User: Which surface of this MutT/nudix family protein from the TACK group does the minibinder cover?

Target: MSVLLDGGSGRYRVLVVKRVESSIDPWSGDWALPGGRMEATDPDLRATAVRETLEETGIDLRSSAEFMFELDFFSPTNAPWMHVKPFAYRLLRHVDVRLSRELSDYVWVYLDDLRESIDQSGRPEFRLAGGGRIWGMTARILLAVKERLGYR

Starting binder: GVSDREMSELLHDLYKEYPIEAPKEEGDPSPARLHRFGATLEQLVEFLAQFNPEAAKEFEKRYKEIEAKN

Computed backbone of the complex, before any changes:
Amino acid sequence: MSVLLDGGSGRYRVLVVKRVESSIDPWSGDWALPGGRMEATDPDLRATAVRETLEETGIDLRSSAEFMFELDFFSPTNAPWMHVKPFAYRLLRHVDVRLSRELSDYVWVYLDDLRESIDQSGRPEFRLAGGGRIWGMTARILLAVKERLGYR
Amino acid sequence: GVSDREMSELLHDLYKEYPIEAPKEEGDPSPARLHRFGATLEQLVEFLAQFNPEAAKEFEKRYKEIEAKN
């Protein structure tokens, strides 16, 4: 999973992507970070994050970004067997986002504009200016990124 | 196994027949995304059964039918 950061003057924004909406799919339209499963051609999980980011967003992290840090594994509450490792990259130049067909939208969100609120279960969520929300494991990852970078 | 495309089509058809109320809590990622992150058939069936046990049984049946054709 990749945390793609674009920053200057100490103010970072992160790329989040939106899944296409469907009236019958209860998980559709969620905001997430790029990522997916390791394939046999990937030498490690960081390579997986780079390949998945290219496939989902058209952004080649190898040529357009530098690795910053990794976080420990995260797991969804309802899928504790699933282990996801986030890798943070900082953009070195302007990039164009070209979404795969499974994604309908993207936004660059300033980390200091991600204001934590608490959902019904006492867990963090973030509200986007356009009315969407980031919640669940993605919200926990972004909270950890904000903490790592010294945000409140 | 099944491809991500086959999984998406399977789940789309399943949700038409078996309404599922997604959790308002820690319920992400979706079954399609869990598959994309390498979840096994057993893990996906167990995940879906949390929301609709009948849908989980039908999911397993259809998954095995697709896998048998591959």

Reply: Mostly loops: target Ile24 to Trp27, Gly35 to Arg37 and Pro76 to Val84, along with the helical Glu52 and Glu56. All structures and binding outcomes here are computed, with no measurements behind them.

User: Call the best binder so far the template, with each candidate making replacements in it. Does Glu26→Asp + Arg33→Asn + Ala39→Asn sacrifice binding strength?

Reply: Yes, predicted strength is sacrificed. In the template, Glu26 and Arg33 form salt bridges with target Arg140 and Glu56. Shorter side chains may not reach, but the candidate's placement is too uncertain to tell.

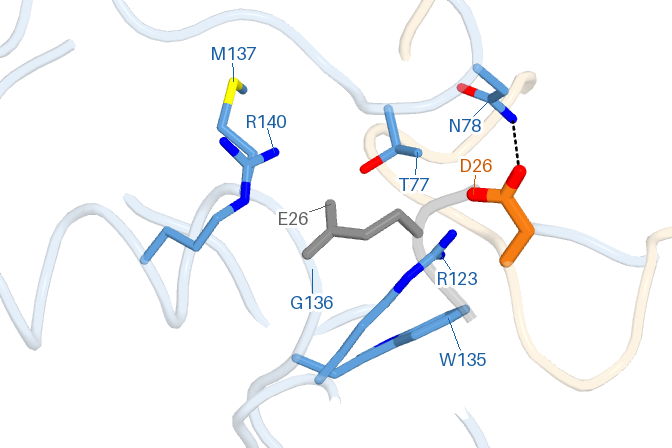
Glu26→Asp, old side chain gray and new orange, with target Arg123 and Arg140 in blue. Here and below, any dashes link polar atoms that lie close in one sampled model; the description keeps to bonds found in a majority of the models.

User: Does Tyr15→Gln + Leu34→Tyr + Gln43→Phe reduce affinity for the target?

Reply: Yes, it greatly reduces predicted affinity. The template's Tyr15 lies along target Ile24 to Trp27, Leu34 against target Ala79 and Met82, and Gln43 against target Trp81. No reliable arrangement emerges to show which change hurts.

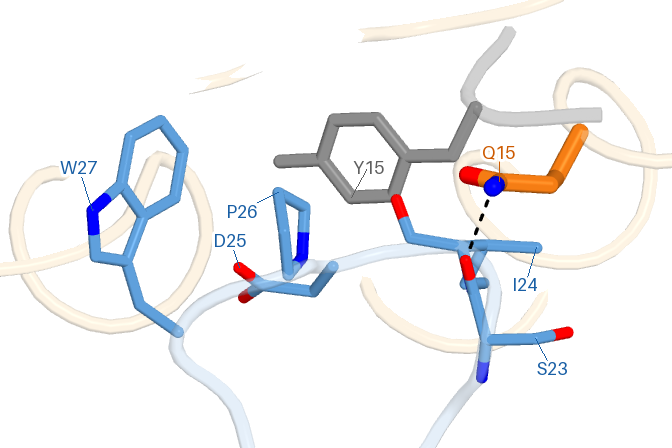
Tyr15→Gln beside target Ile24 to Trp27.

User: Good or bad for binding: Gly27→Ala + Pro29→Trp + Arg36→His?

Reply: Very good, as modelled, and this becomes the template. Trp29 reaches beyond target Pro76 to Met1, Val84 and Met137, plausibly burying more hydrophobic surface. His36 trades salt bridges for hydrogen bonds with target Glu52 and Glu56, and Ala27 rests against target Trp27 and Asn78. Their contributions cannot be separated.

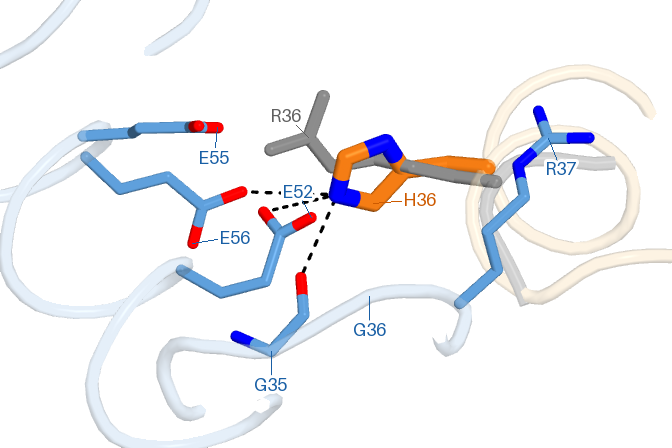
Arg36→His near target Gly35, Glu52 and Glu56.

User: Assume Lys24→Met + Asp28→Ser + Leu34→Ala is introduced. Is binding predicted to drop?

Reply: Yes, it is predicted to drop. Ala34 gives up most of leucine's contact with target Ala79, Trp81 and Met82. Ser28 loses aspartate's hydrogen bonds to the target backbone at Thr77 and Met137. Binder position 24 stays peripheral.

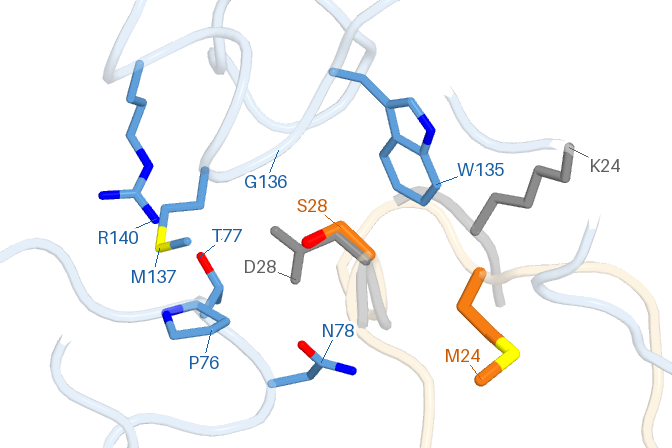
Asp28→Ser + Lys24→Met with target Thr77, Trp135 and Met137.

User: Does Glu26→Asp + Trp29→Thr cost binding strength?

Reply: Yes, computed strength falls. Thr29 keeps target Pro76 but loses Met1, Val84 and Met137, probably being too small to span them. Binder position 26 only grazes the target either way.

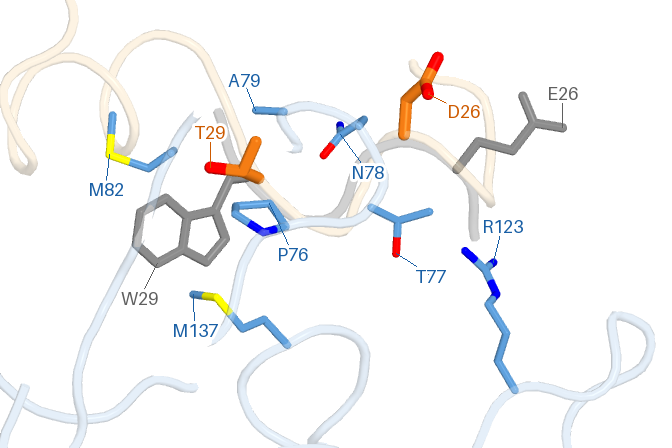
Trp29→Thr + Glu26→Asp near target Pro76 and Asn78.

User: Does Tyr15→Phe + Trp29→His + His36→Arg lower affinity?

Reply: Yes, predicted affinity falls sharply. His29 loses target Met1 and Val84, while Phe15 exchanges target Ile24 for Trp27. Arg36 makes salt bridges with target Glu52, Glu56 and Glu102, but these do not rescue the combination.

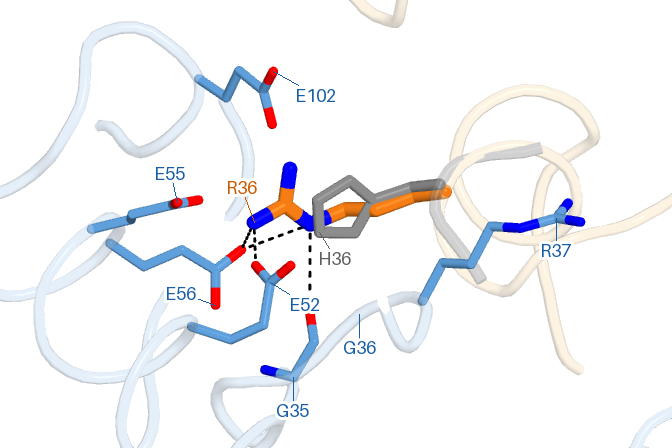
His36→Arg among target Glu52, Glu56 and Glu102.

User: Is Glu26→Lys + Gln43→Thr good or bad for binding?

Reply: Bad, by prediction. Binder position 26 reverses charge but remains marginal, and Thr43 meets target Trp81 as glutamine does. Elsewhere, binder Leu34 loses target Ala79, though the contacts offer no clear explanation.

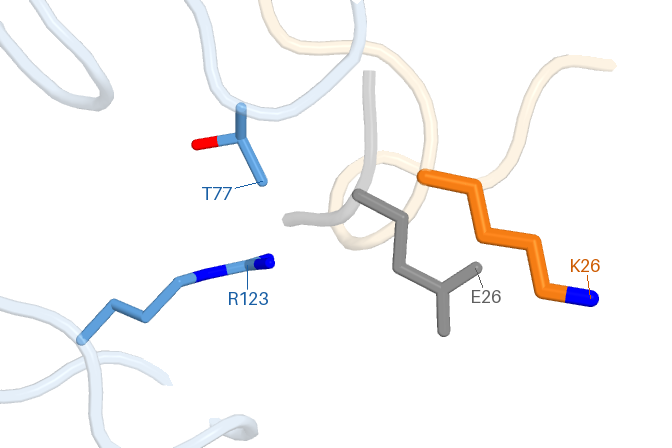
Glu26→Lys near target Thr77 and Arg123.

User: Suppose Ala27→Tyr + Trp29→Val + Phe37→Tyr goes in. Is binding expected to drop?

Reply: Yes, a large drop is expected. Val29 loses target Met1, Val84 and Met137, and Tyr27 loses target Trp27. Tyr37 keeps phenylalanine's neighbours, although its hydroxyl may suit that largely nonpolar site poorly.

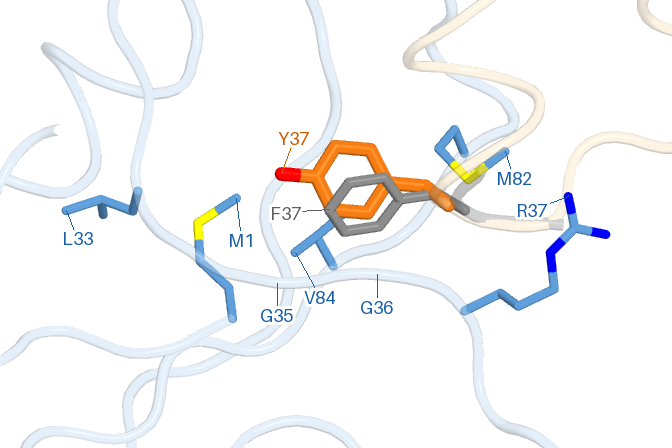
Phe37→Tyr among target Met1, Met82 and Val84.

User: Does Leu34→Lys + Phe37→Gln sacrifice binding strength?

Reply: Yes, much predicted strength is lost. Both original residues sit in the binder's second helix and cover the hydrophobic patch around target Met82. Charged or polar groups are probably costly to bury there, though the candidate has no dependable docking position.

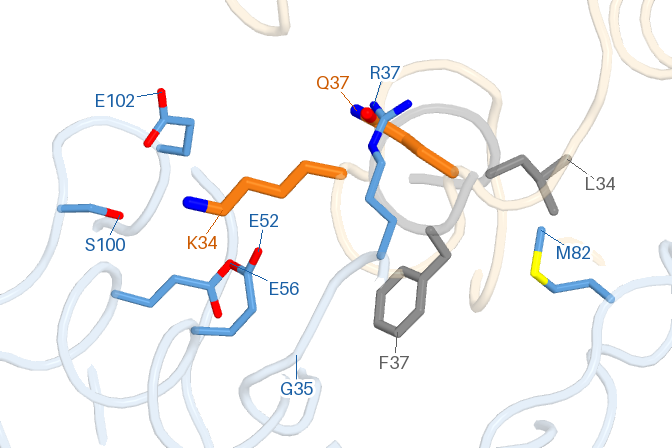
Leu34→Lys + Phe37→Gln laid onto the template's pose, near target Gly35 and Met82.

User: Does Glu26→His + Ser30→Ile + Phe51→Val reduce affinity?

Reply: Yes, it reduces modelled affinity. Ile30 maintains contact with target Trp27, and His26 gains a backbone hydrogen bond to target Asn78. However, Val51 lacks phenylalanine's contact with target Trp27, which may outweigh that gain.

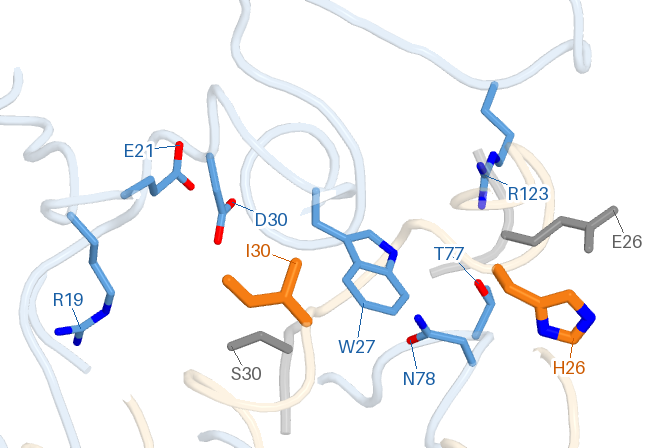
Glu26→His + Ser30→Ile with target Trp27 and Asn78.

User: Good or bad for binding: Gly38→Trp + Phe47→Ile?

Reply: Very bad, in the predictions. Trp38 leans on target Arg37, but Ile47 loses the aromatic contact with target Trp27 and only brushes target Asn78. Replacing glycine might also strain the binder's loop.

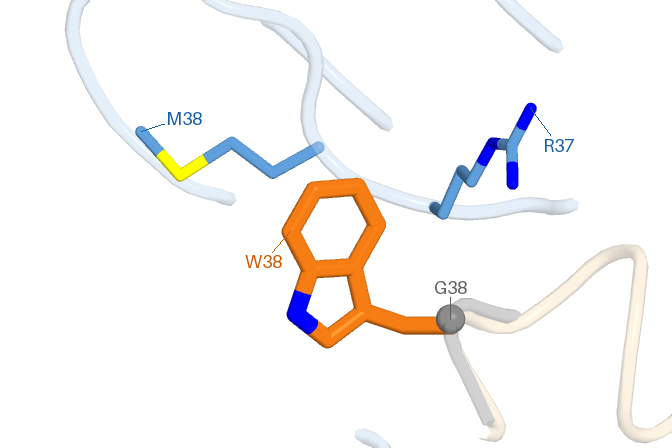
Gly38→Trp beside target Arg37 and Met38.

User: Assume Ala22→Ile + Asp28→Gly is introduced. Is binding predicted to drop?

Reply: No, it is predicted to rise, and both replacements enter the template. Ile22 offers a larger hydrophobic group to the same target residues, Pro26 and Trp27. Gly28 surrenders aspartate's hydrogen bonds, while binder Lys24 gains a salt bridge with target Glu21. Glycine may let the loop settle differently, but neither replacement is tested alone.

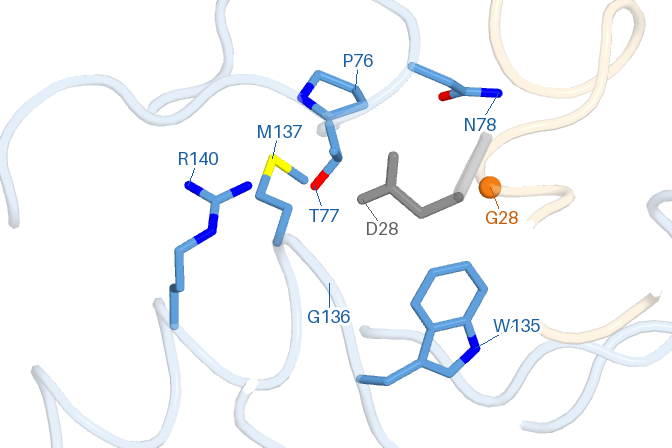
Asp28→Gly near target Thr77, Trp135 and Met137.

User: Does Arg5→Tyr + Gly28→Met give up binding strength?

Reply: Yes, computed strength declines. Tyr5 removes a positive charge near target Arg101 but finds no lasting partner. Met28 meets target Asn78, while neighbouring binder Ala27 loses target Trp27, suggesting that added bulk shifts the loop.

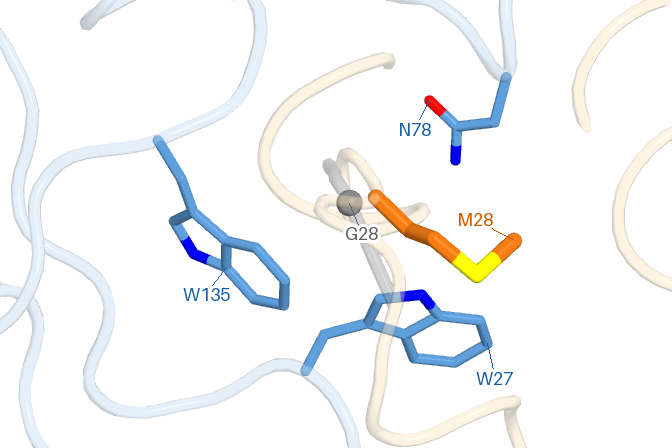
Gly28→Met with target Trp27, Asn78 and Trp135.

User: Does Val2→Gln + Glu25→Val + Phe37→Leu reduce affinity?

Reply: Yes, predicted affinity is far lower. Leu37 retains target Met1, Gly36 and Met82 but loses Gly35 and Val84, so it may underfill the ring's site. The other replaced residues are peripheral: Val25 picks up target Ser121, and Gln2 makes no stable contact.

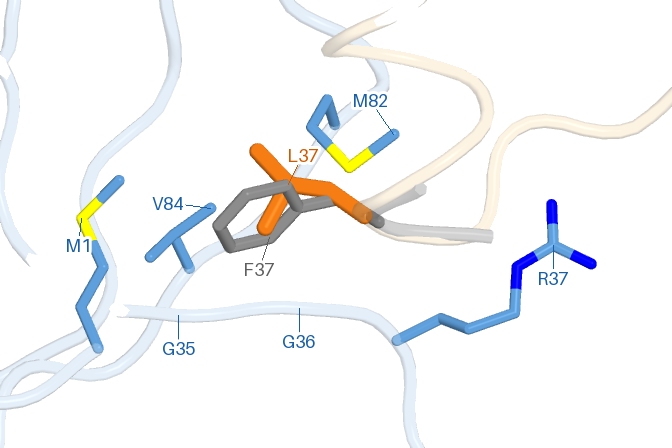
Phe37→Leu among target Gly35, Met82 and Val84.

User: Is Lys24→Tyr + Trp29→Met good or bad for binding?

Reply: Bad, as computed. Tyr24 cannot keep lysine's salt bridge with target Glu21. Met29 holds target Pro76 but loses Met1 and Met137, suggesting that a flexible chain substitutes poorly for the broad ring.

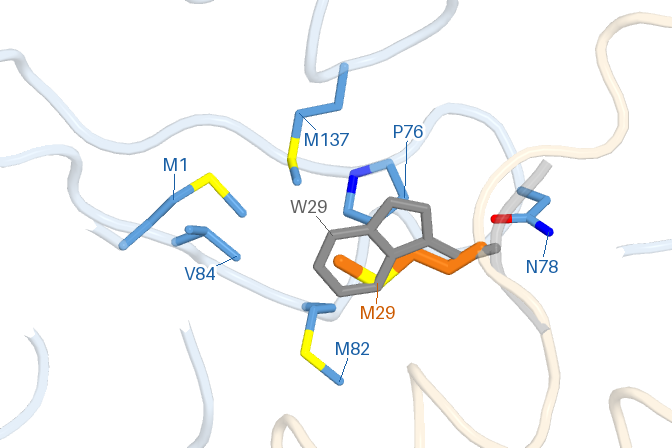
Trp29→Met near target Met1, Pro76 and Met137.

User: With Arg5→Ile + Arg33→Gln + Phe37→Met, is binding predicted to drop?

Reply: Yes, a drop is predicted. Ile5 gains target Arg101 and Glu102, and Met37 keeps phenylalanine's partners. Gln33 loses a hydrogen bond to the backbone of target Leu33, and binder His36 loses one to target Glu52. The contacts leave the cause unsettled.

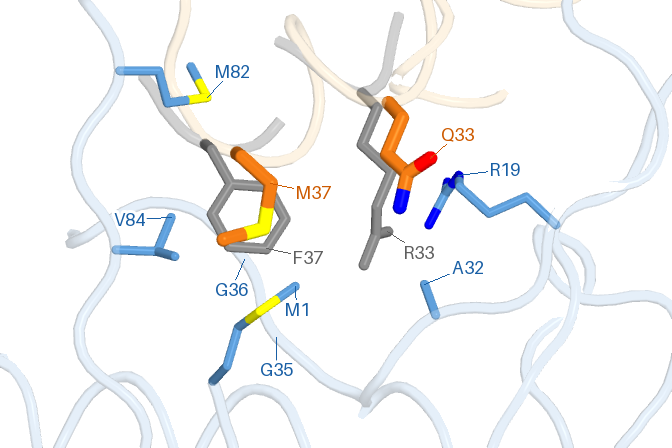
Phe37→Met + Arg33→Gln with target Arg19, Met82 and Val84.

User: Does Ala27→Pro + Arg33→Gln sacrifice binding strength?

Reply: No, predicted strength improves, making this the template. Pro27 exchanges alanine's contacts with target Trp27 and Asn78 for target Thr77, Arg123, Trp135 and Gly136. Gln33 stays against target Arg19 without arginine's like charge. A stiffer loop and less repulsion could both help.

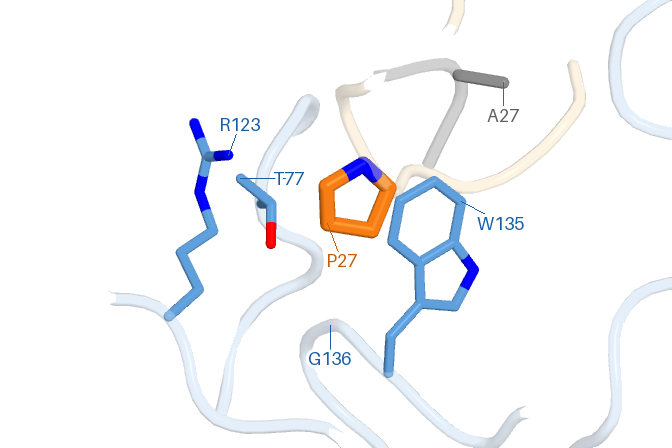
Ala27→Pro, the old binder laid onto the new pose, with target Thr77, Arg123 and Trp135.

User: Does Glu25→Phe + Ala39→Ser + Phe47→Leu lower affinity?

Reply: Yes, it lowers expected affinity. Phe25 reaches target Gln120, and Ser39 swaps alanine's packing on target Trp81 for a hydrogen bond. But Leu47 loses target Trp27, as isoleucine does there, which may matter more.

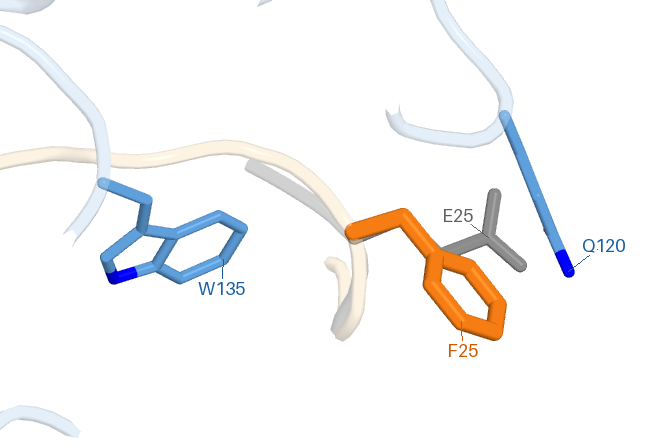
Glu25→Phe near target Gln120 and Trp135.

User: Which design comes out best, and what does this target want?

Reply: The best carries Ala22→Ile + Gly27→Pro + Asp28→Gly + Pro29→Trp + Arg33→Gln + Arg36→His. It is predicted to bind far better than the start, with a confidently modelled interface.

Final binder: GVSDREMSELLHDLYKEYPIEIPKEEPGWSPAQLHHFGATLEQLVEFLAQFNPEAAKEFEKRYKEIEAKN

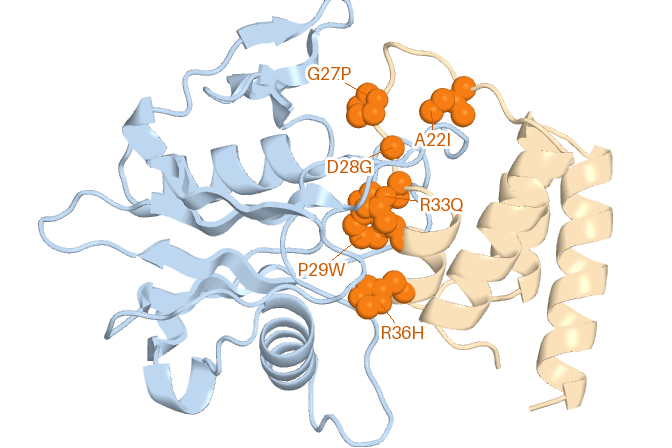
The final complex, target pale blue and binder pale orange, with changed side chains as orange spheres.

Because replacements come in groups, preferences at single positions are inferences. The predictions favor large hydrophobic groups, binder Trp29, Leu34 and Phe37, over the target patch of Met1, Pro76, Met82 and Val84. They also favor surrounding target Trp27 with binder Tyr15, Ile22, Phe47 and Phe51.

At the polar sites, they favor binder His36 hydrogen bonding to target Glu52 and Glu56, and neutral binder Gln33 beside target Arg19. In the binder's loop, compact Pro27 and Gly28 accompany the predicted gains.

The predictions argue against shrinking the aromatics at binder positions 29, 37, 47 and 51, putting polar groups at 34 or 37, and adding bulk at the glycines in positions 28 and 38.